Designing an antibody against a Massilia cold-shock protein

The target, a cold-shock protein from Massilia: MSAKKAILSRITPDGLGYLVDKRSHEIFHFTFDKIPNYRGESTEQLGLVKGDDVSYESDDDGQVTKVIIPIRSSKKMFAW

The starting antibody variable domains, heavy and light: VH: QVQLVQSGAEVKKPGSSVKVSCKASGYTFTRYYINWVRQAPGQGLEWMGRVYPKDGGTDYAEKFKKRVTITADKSTSTAYMELSSLRSEDTAVYYCARSTIAGFNFLYWGQGTLVTVSS VL: EIVLTQSPDFQSVTPKEKVTITCSANSAIYDVYWYQQKPDQSPKLWVHGSLLPGSGVPSRFSGSGSGTDFTLTINSLEAEDAATYYCHHGETVPPTFGGGTKVEIK

Modelled complex:
């Protein structure tokens, strides 16, 4: 199983994330517990930005199992 | 190698019904929606509805809700769209398309089924 | 239900010229997706909204916009780009398509 590439396209106010796969353009959703070492951080604390390139893994049923957020030193805040 | 293969073209009289099939292969059928989208000659795309094969749940566009039935047969990995009370305005190419549970981006489409309604 | 209004309905364009297609939503949405359709073919998912062009899509295509107003741009039209383009949203049920923009080579 190889990591896939996606764009972080949306985060709802209650913390549901959306990915658009860069090859297929198909949409997947994930909860933040799929981010390694997640400890209950908010969207802002994680520094999540609409349009970020992310890597992700999914199981054979197409469910997202892992989301890798890019490492950044500072972030612009965007309206979601 | 995801494939959606639809049944052949049909000619129907006004007032009758048509049932178009969409046979899926190359993926886990129960984990993705099958959507139906139609296109009248020279016209745009119209979403009609979808089915989730795992539990048979459906969503229908309001325009078609009284006349369309969308089903899935898990044992044959086949979805069906039945449109009743046909009118000449229902002449169109009918497509099936797969989507994930999270969205409506359609990468994989069937080849289309022409349904002609004429007297 | 979210209504997408495309403009223009069609345009005939000299090769190498710029094509601009607009898509306006009747309420704010997070993005649209653009489909390309050639005669007698199924639509193809072509451009992801304002974020990035799709993999395998020529770099001359770009999507932009936010809120209610979205644009597909072809910065130098090629012969193979003659097609009908549809914007589409899938944020809510029902998903809807714009009316389409037919692009022809002059």
């Amino acid at each position: 199983m190889s990591a896939k590439k996606a764009i972080l396209s949306r985060i709802t106010p209650d913390g549901l994330g959306y990915l658009v796969d860069k090859r297929s353009h198909e949409i997947f959703h994930f909860t933040f517990d799929k981010i390694p070492n997640y400890r209950g951080e908010s969207t802002e604390q994680l520094g999540l930005v609409k349009g970020d390139d992310v890597s992700y893994e999914s199981d054979d049923d197409g469910q997202v199992t892992k989301v890798i957020i890019p490492i950044r030193s500072s972030k612009k805040m965007f309206a979601w | 190698q995801v494939q959606l293969v639809q049944s052949g073209a049909e000619v129907k009289k006004p007032g009758s019904s048509v049932k178009v099939s969409c046979k899926a292969s190359g993926y886990t059928f129960t984990r993705y929606y099958i959507n139906w989208v139609r296109q009248a000659p020279g016209q745009g795309l119209e979403w009609m509805g979808r089915v989730y094969p795992k539990d048979g749940g459906t969503d229908y566009a309001e325009k078609f809700k009284k006349r369309v039935t969308i089903t899935a047969d898990k044992s044959t990995s086949t979805a069906y769209m039945e449109l009743s009370s046909l009118r000449s305005e229902d002449t169109a190419v009918y497509y099936c398309a797969r989507s994930t549970i999270a969205g409506f981006n359609f990468l994989y489409w069937g080849q289309g089924t022409l349904v002609t309604v004429s007297s | 239900e979210i209504v997408l209004t495309q403009s223009p309905d069609f345009q005939s364009v000299t090769p190498k010229e710029k094509v601009t297609i607009t898509c306006s939503a009747n309420s704010a949405i997070y993005d649209v997706y653009w489909y390309q359709q050639k005669p007698d073919q199924s639509p193809k998912l072509w451009v992801h909204g304002s974020l990035l062009p799709g993999s395998g899509v020529p770099s001359r295509f770009s999507g932009s916009g936010s809120g209610t107003d979205f644009t597909l741009t072809i910065n130098s039209l090629e012969a193979e780009d003659a097609a009908t383009y549809y914007c589409h949203h899938g944020e809510t049920v029902p998903p809807t398509f714009g009316g389409g923009t037919k692009v022809e080579i002059k």

The site centred on the target's strand residues His25 to His29, together with Ile7, Ser9, Arg10, Tyr18 and Val20 and the loops bearing Lys50 and Asp61. At the start, the antibody's CDR-H3 lay along Glu26 to His29, while its light chain covered Ile7, Arg10 and Lys50.

Antibody residues carry H: or L: for the heavy or light chain, and target residues have no prefix. Numbering is sequential along each chain, without an antibody scheme. All structures and binding effects were computed, not measured. Each design was built on the current lead and compared with it.

Design 1. H:I101N with H:A102N was predicted to diminish binding. At the tip of CDR-H3, H:Ile101 had rested on His29, and H:Ala102 against Ile27, Phe28 and His29. With two asparagines there, the antibody could not be placed reliably. Polar amides may have suited this largely nonpolar patch poorly, and the starting antibody remained the lead.

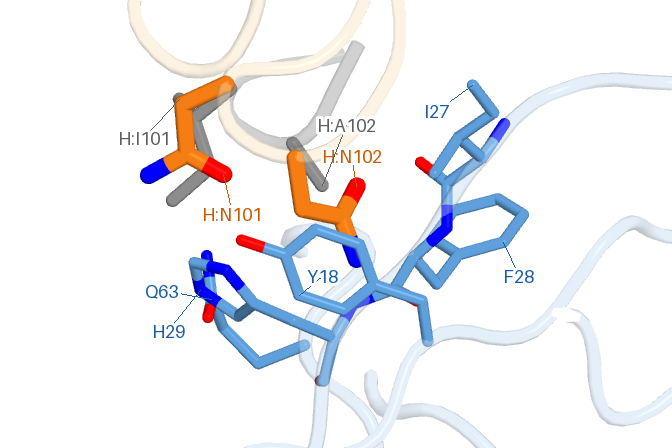
H:I101N and H:A102N laid onto the earlier pose near Ile27, Phe28 and His29, with old side chains gray, new ones orange and target residues blue. Only one of the repeated predictions is pictured each time, with dashes for its possible hydrogen bonds; only those that persist from model to model count as bonds in the text.

Design 2. The pair H:I101R and L:Y30N was predicted to boost binding. In CDR-L1, L:Tyr30 had simply leaned on Arg10. The smaller L:Asn30 kept that contact, hydrogen-bonded to the Ser9 backbone, and met Lys50 through both packing and a backbone hydrogen bond. H:Arg101 only brushed His29 and Gln63, while H:Ala102 gained Tyr18 and H:Leu107 shifted from Ser24 to His25 and Glu26. The new hydrogen bonds offered a plausible explanation, although neither mutation was tested alone. Both were carried forward.

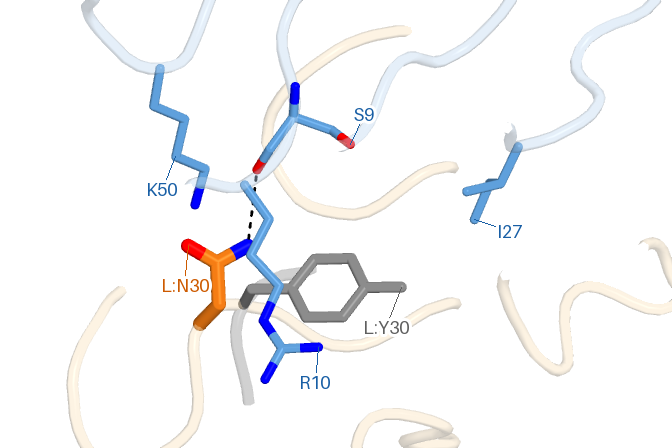
L:Y30N beside the target's Ser9, Arg10 and Lys50.

Design 3. Combining H:A102T and H:L107R was expected to diminish binding sharply. H:Ala102 had been nestled among Tyr18, Ile27, Phe28 and His29, and H:Leu107, further along CDR-H3, had covered His25 and Glu26. No dependable complex emerged. A branched threonine may have crowded the alanine's niche, or arginine may have replaced the leucine's packing poorly despite the nearby acid. The lead stood.

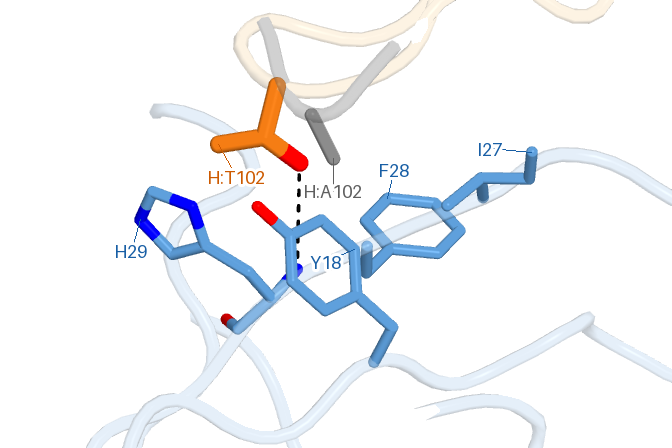
H:A102T among Tyr18, Ile27, Phe28 and His29.

Design 4. For H:N105F with L:D31Y, the prediction was greatly diminished binding. H:Asn105 in CDR-H3 had hydrogen-bonded to the His25 backbone and touched Ile27, and L:Asp31 in CDR-L1 had formed a salt bridge with Lys50. Phenylalanine's side chain cannot make that hydrogen bond, and tyrosine lacks the charge. Either loss could explain why the binding mode became uncertain, and neither mutation was kept.

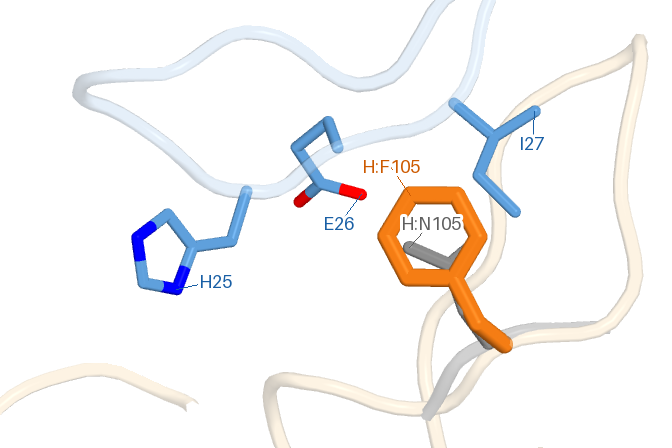
H:N105F superimposed on the earlier pose, next to His25, Glu26 and Ile27.

Design 5. H:A102R and H:L107D were predicted to diminish binding severely, and were dropped. The model found no convincing placement. Arginine was probably too long for the space that alanine had filled between Tyr18 and Phe28, and aspartate would have put a negative charge where leucine had lain against the acidic Glu26.

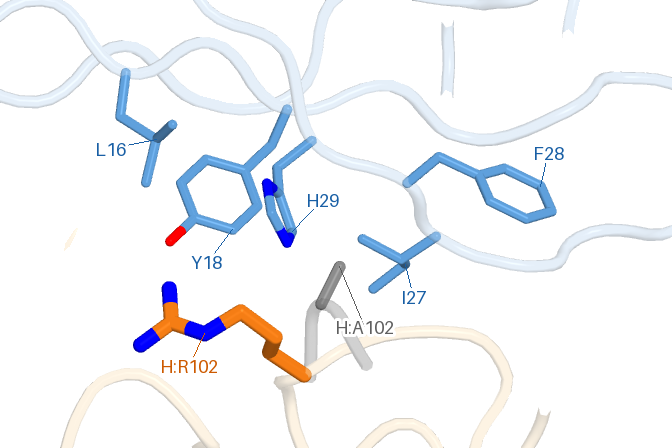
H:A102R laid onto the earlier pose among Tyr18, Ile27, Phe28 and His29.

Design 6. Together, H:K54D and L:G54S diminished predicted binding. H:Lys54 in CDR-H2 had grazed Asp61, and L:Gly54 in CDR-L2 had grazed His25. Neither replacement held a steady contact. Elsewhere, L:Asn30 traded packing on Lys50 for another hydrogen bond to it, and the L:Asp31 salt bridge disappeared. That loss, or repulsion between the new aspartate and Asp61, may have been the cost. The lead was unchanged.

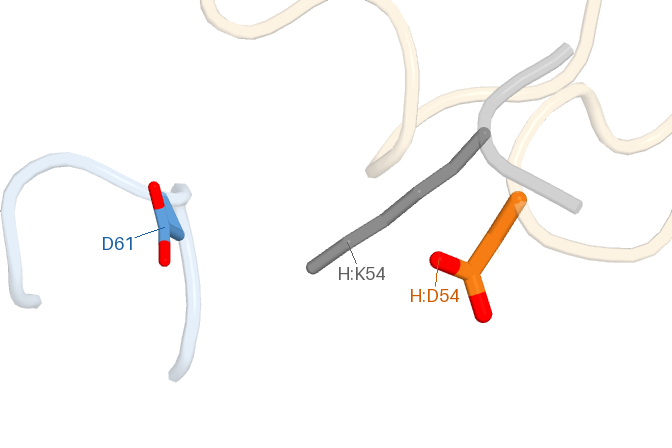
H:K54D near the target's Asp61.

Design 7. With H:A102W and H:N105H, binding was predicted to diminish steeply. The bulkiest side chain took the place of the methyl group against Ile27 and Phe28, and a ring replaced the amide that had bonded to the His25 backbone. The resulting complex was too uncertain to interpret, though crowding along the strand seemed likely. Both mutations were discarded.

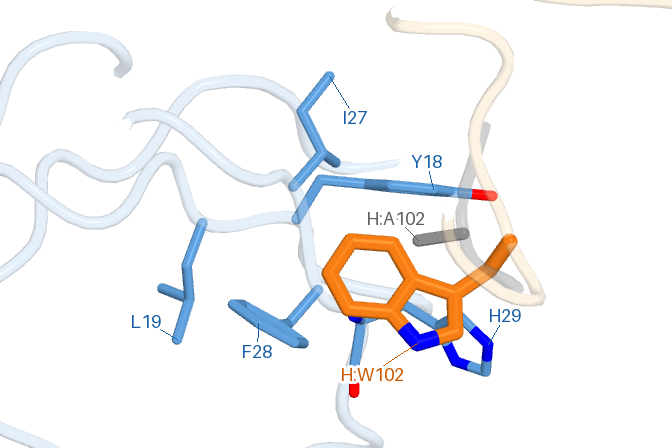
H:A102W overlaid on the earlier pose, with Tyr18, Ile27, Phe28 and His29.

Design 8. H:Y108W plus L:G54Q was expected to diminish binding, so the lead stayed. H:Tyr108, at the end of CDR-H3, had only skimmed Glu26, as L:Gly54 had His25, and neither successor engaged the target consistently. As in design 6, L:Asp31 lost its salt bridge and L:Asn30 its packing on Lys50. Both designs replaced the same glycine, which hinted that a side chain there disturbed the light chain's seating.

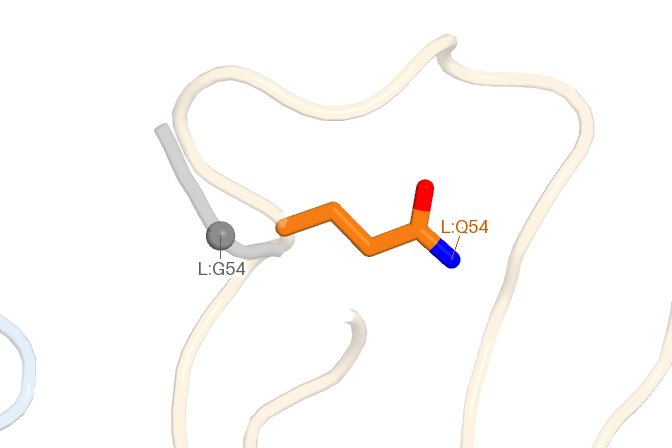
L:G54Q, with the old binder laid onto the new pose and no target residue close enough to be drawn.

Design 9. Diminished binding was also predicted for L:L51W with L:L52R, both in CDR-L2. Tryptophan kept the contacts that L:Leu51 had made with Ile7, Ser9 and Lys50. Arginine, however, gave up L:Leu52's hold on Ile7, Val20 and His25, perhaps because a charged group was ill suited to that greasy surface. H:Arg31 also lost a hydrogen bond to the Asp60 backbone, and L:Glu91 its contact with Arg10. The leucines were retained.

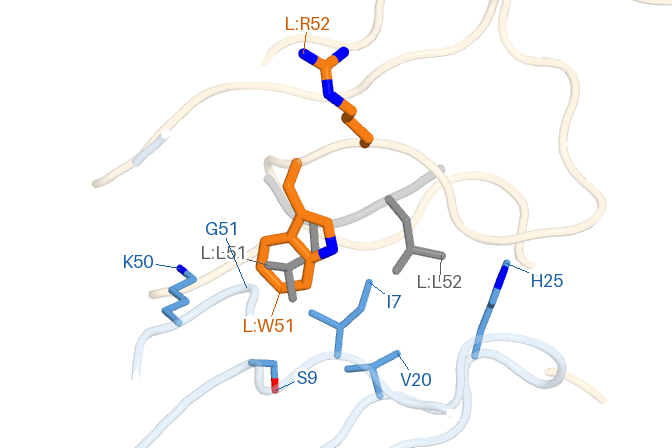
L:L51W and L:L52R facing Ile7, Ser9, Val20, His25 and Lys50.

Design 10. H:T100S and H:G103E, both in CDR-H3, were predicted to boost binding strongly. H:Thr100 had packed on Glu26, Ile27 and Phe28. Serine covered less, but preserved the hydrogen bond to the Ile27 backbone and added one to Glu26. H:Gly103 had made no lasting contact, whereas glutamate lay across Tyr18 and Ile27 and formed a salt bridge with Arg10. That fit made chemical sense, with carbon atoms against the nonpolar surface and an acid at the positive charge, but the credit belonged to the pair. This became the current lead.

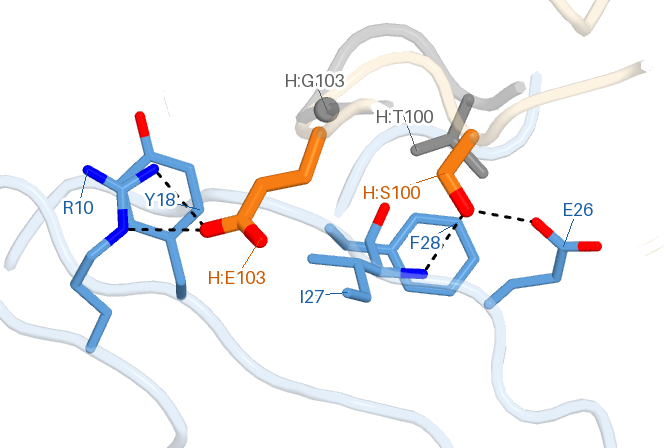
H:T100S and H:G103E with Arg10, Tyr18, Glu26, Ile27 and Phe28.

Design 11. Pairing H:E103H with L:L51F greatly diminished predicted binding. Histidine still touched Ile27 but lost the Arg10 salt bridge and the Tyr18 contact, and H:Ser100 no longer bonded to Glu26. Phenylalanine kept all the leucine's partners and added Val20. The missing negative charge was therefore the likelier cause, although the larger ring could not be cleared. Neither mutation was adopted.

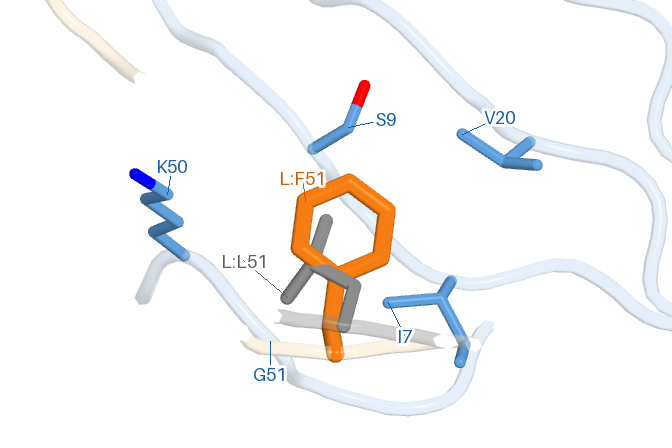
L:L51F against Ile7, Ser9, Val20 and Lys50.

Design 12. H:R31N with L:P53L was predicted to boost binding, and became the current lead. In CDR-H1, H:Arg31 had hydrogen-bonded to the Asp60 backbone, while asparagine merely brushed Asp60 and Asp61. In CDR-L2, leucine skimmed His25 much as proline had. These contacts did not explain the gain. The effect may have been indirect, since L:Leu52 picked up packing on His25 and L:Glu91 a backbone hydrogen bond to Arg10.

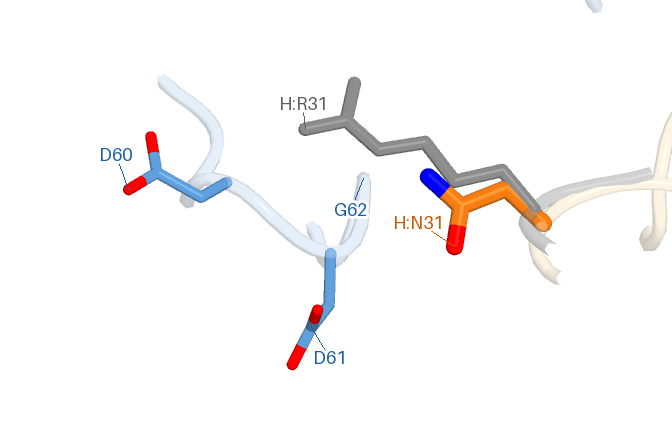
H:R31N beside Asp60, Asp61 and Gly62.

Design 13. For H:Y108L and L:E91R, the model predicted much diminished binding. H:Tyr108 had been marginal at Glu26, but L:Glu91 in CDR-L3 had both packed on Arg10 and made a backbone hydrogen bond to it. The variant had no trustworthy binding mode. Setting one arginine against another plausibly caused repulsion, and the lead was kept.

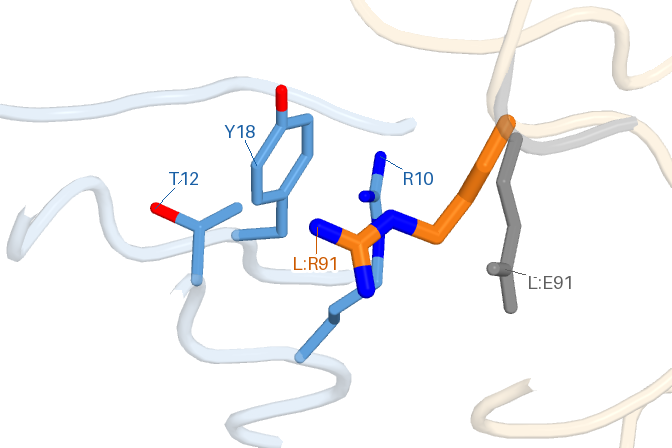
L:E91R laid onto the earlier pose near Arg10, Thr12 and Tyr18.

Design 14. H:R98Y together with H:S100H was expected to diminish binding markedly. Both original CDR-H3 residues had held Glu26, H:Arg98 by a salt bridge and H:Ser100 by a hydrogen bond, and the serine had also bonded to the Ile27 backbone. With two rings in their place, no clear docking arrangement remained. Lost charge and added bulk were both possible causes, and the pair was set aside.

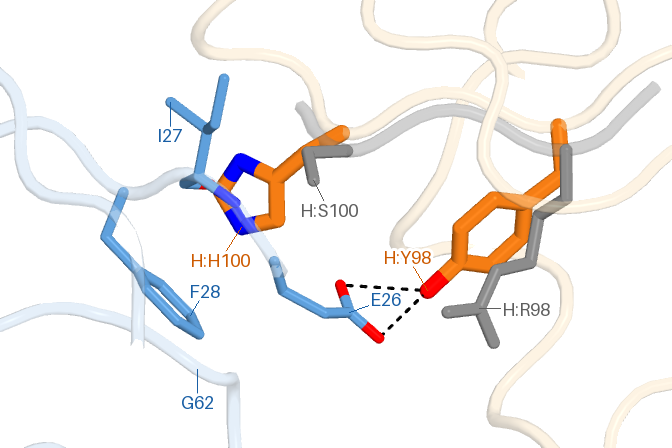
H:R98Y and H:S100H near Glu26, Ile27 and Phe28.

Design 15. L:N30Q and L:S55N, though chemically modest, were predicted to diminish binding greatly. Glutamine kept the Arg10 contact and the backbone hydrogen bond to Lys50, but lost the bond to the Ser9 backbone and the packing on Lys50. In CDR-L2, L:Ser55 had grazed His25, and asparagine only grazed Arg23 as well. One extra methylene at L:30 may have carried the amide past its partner. The lead held.

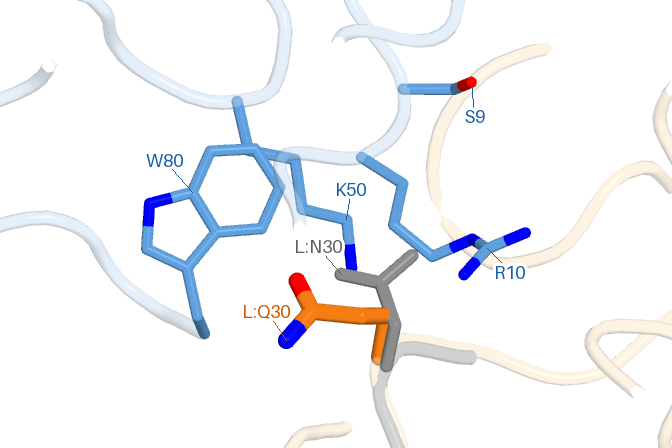
L:N30Q beside Ser9, Arg10 and Lys50.

Design 16. Combining H:N31R and H:A102S sharply diminished predicted binding, and neither was kept. The antibody could not be positioned with confidence. H:Asn31 had made only glancing contact with Asp60 and Asp61, and earlier leads had accommodated arginine there. Suspicion therefore fell on serine, whose hydroxyl may have been unwelcome in the alanine's niche among Tyr18, Ile27, Phe28 and His29.

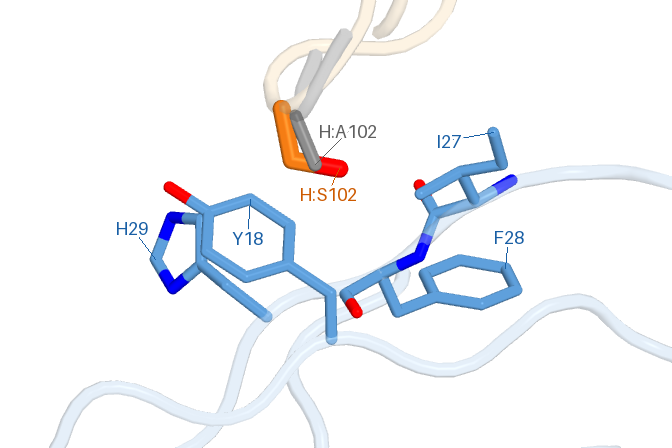
H:A102S superimposed on the earlier pose among Tyr18, Ile27, Phe28 and His29.

The best overall was design 12, with a confidently modelled interface and predicted binding far above that of the start. It carried H:R31N, H:T100S, H:I101R, H:G103E, L:Y30N and L:P53L.

Its sequence: VH: QVQLVQSGAEVKKPGSSVKVSCKASGYTFTNYYINWVRQAPGQGLEWMGRVYPKDGGTDYAEKFKKRVTITADKSTSTAYMELSSLRSEDTAVYYCARSSRAEFNFLYWGQGTLVTVSS VL: EIVLTQSPDFQSVTPKEKVTITCSANSAINDVYWYQQKPDQSPKLWVHGSLLLGSGVPSRFSGSGSGTDFTLTINSLEAEDAATYYCHHGETVPPTFGGGTKVEIK

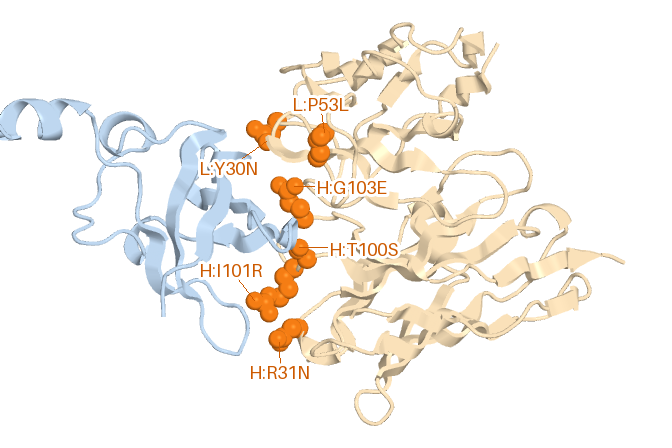
The whole final complex, with the target pale blue, the binder pale orange and side chains that differ from the start as orange spheres.

What did this target want? The predictions favored a CDR-H3 fitted closely along His25 to His29, with H:Arg98 and a small hydroxyl at H:100 holding Glu26, an amide at H:105 bonding to the His25 backbone, and H:Leu107 covering His25 and Glu26. They favored alanine at H:102, an acid at H:103 for Arg10, and H:Arg101, which in the final model reached the backbone of Asp61 and Gly62. On the light chain, they favored a short amide at L:30 for the Ser9 backbone, L:Asp31 for Lys50, L:Glu91 beside Arg10, and leucines at L:51 and L:52 over the Ile7 and Val20 patch.

Because mutations always came in pairs, each preference remained an inference. Still, the predictions argued against anything larger or more polar at H:102, rings at H:100 or H:105, charges at H:107 or L:52, a side chain at L:54, and removing the acids that faced Arg10 and Lys50.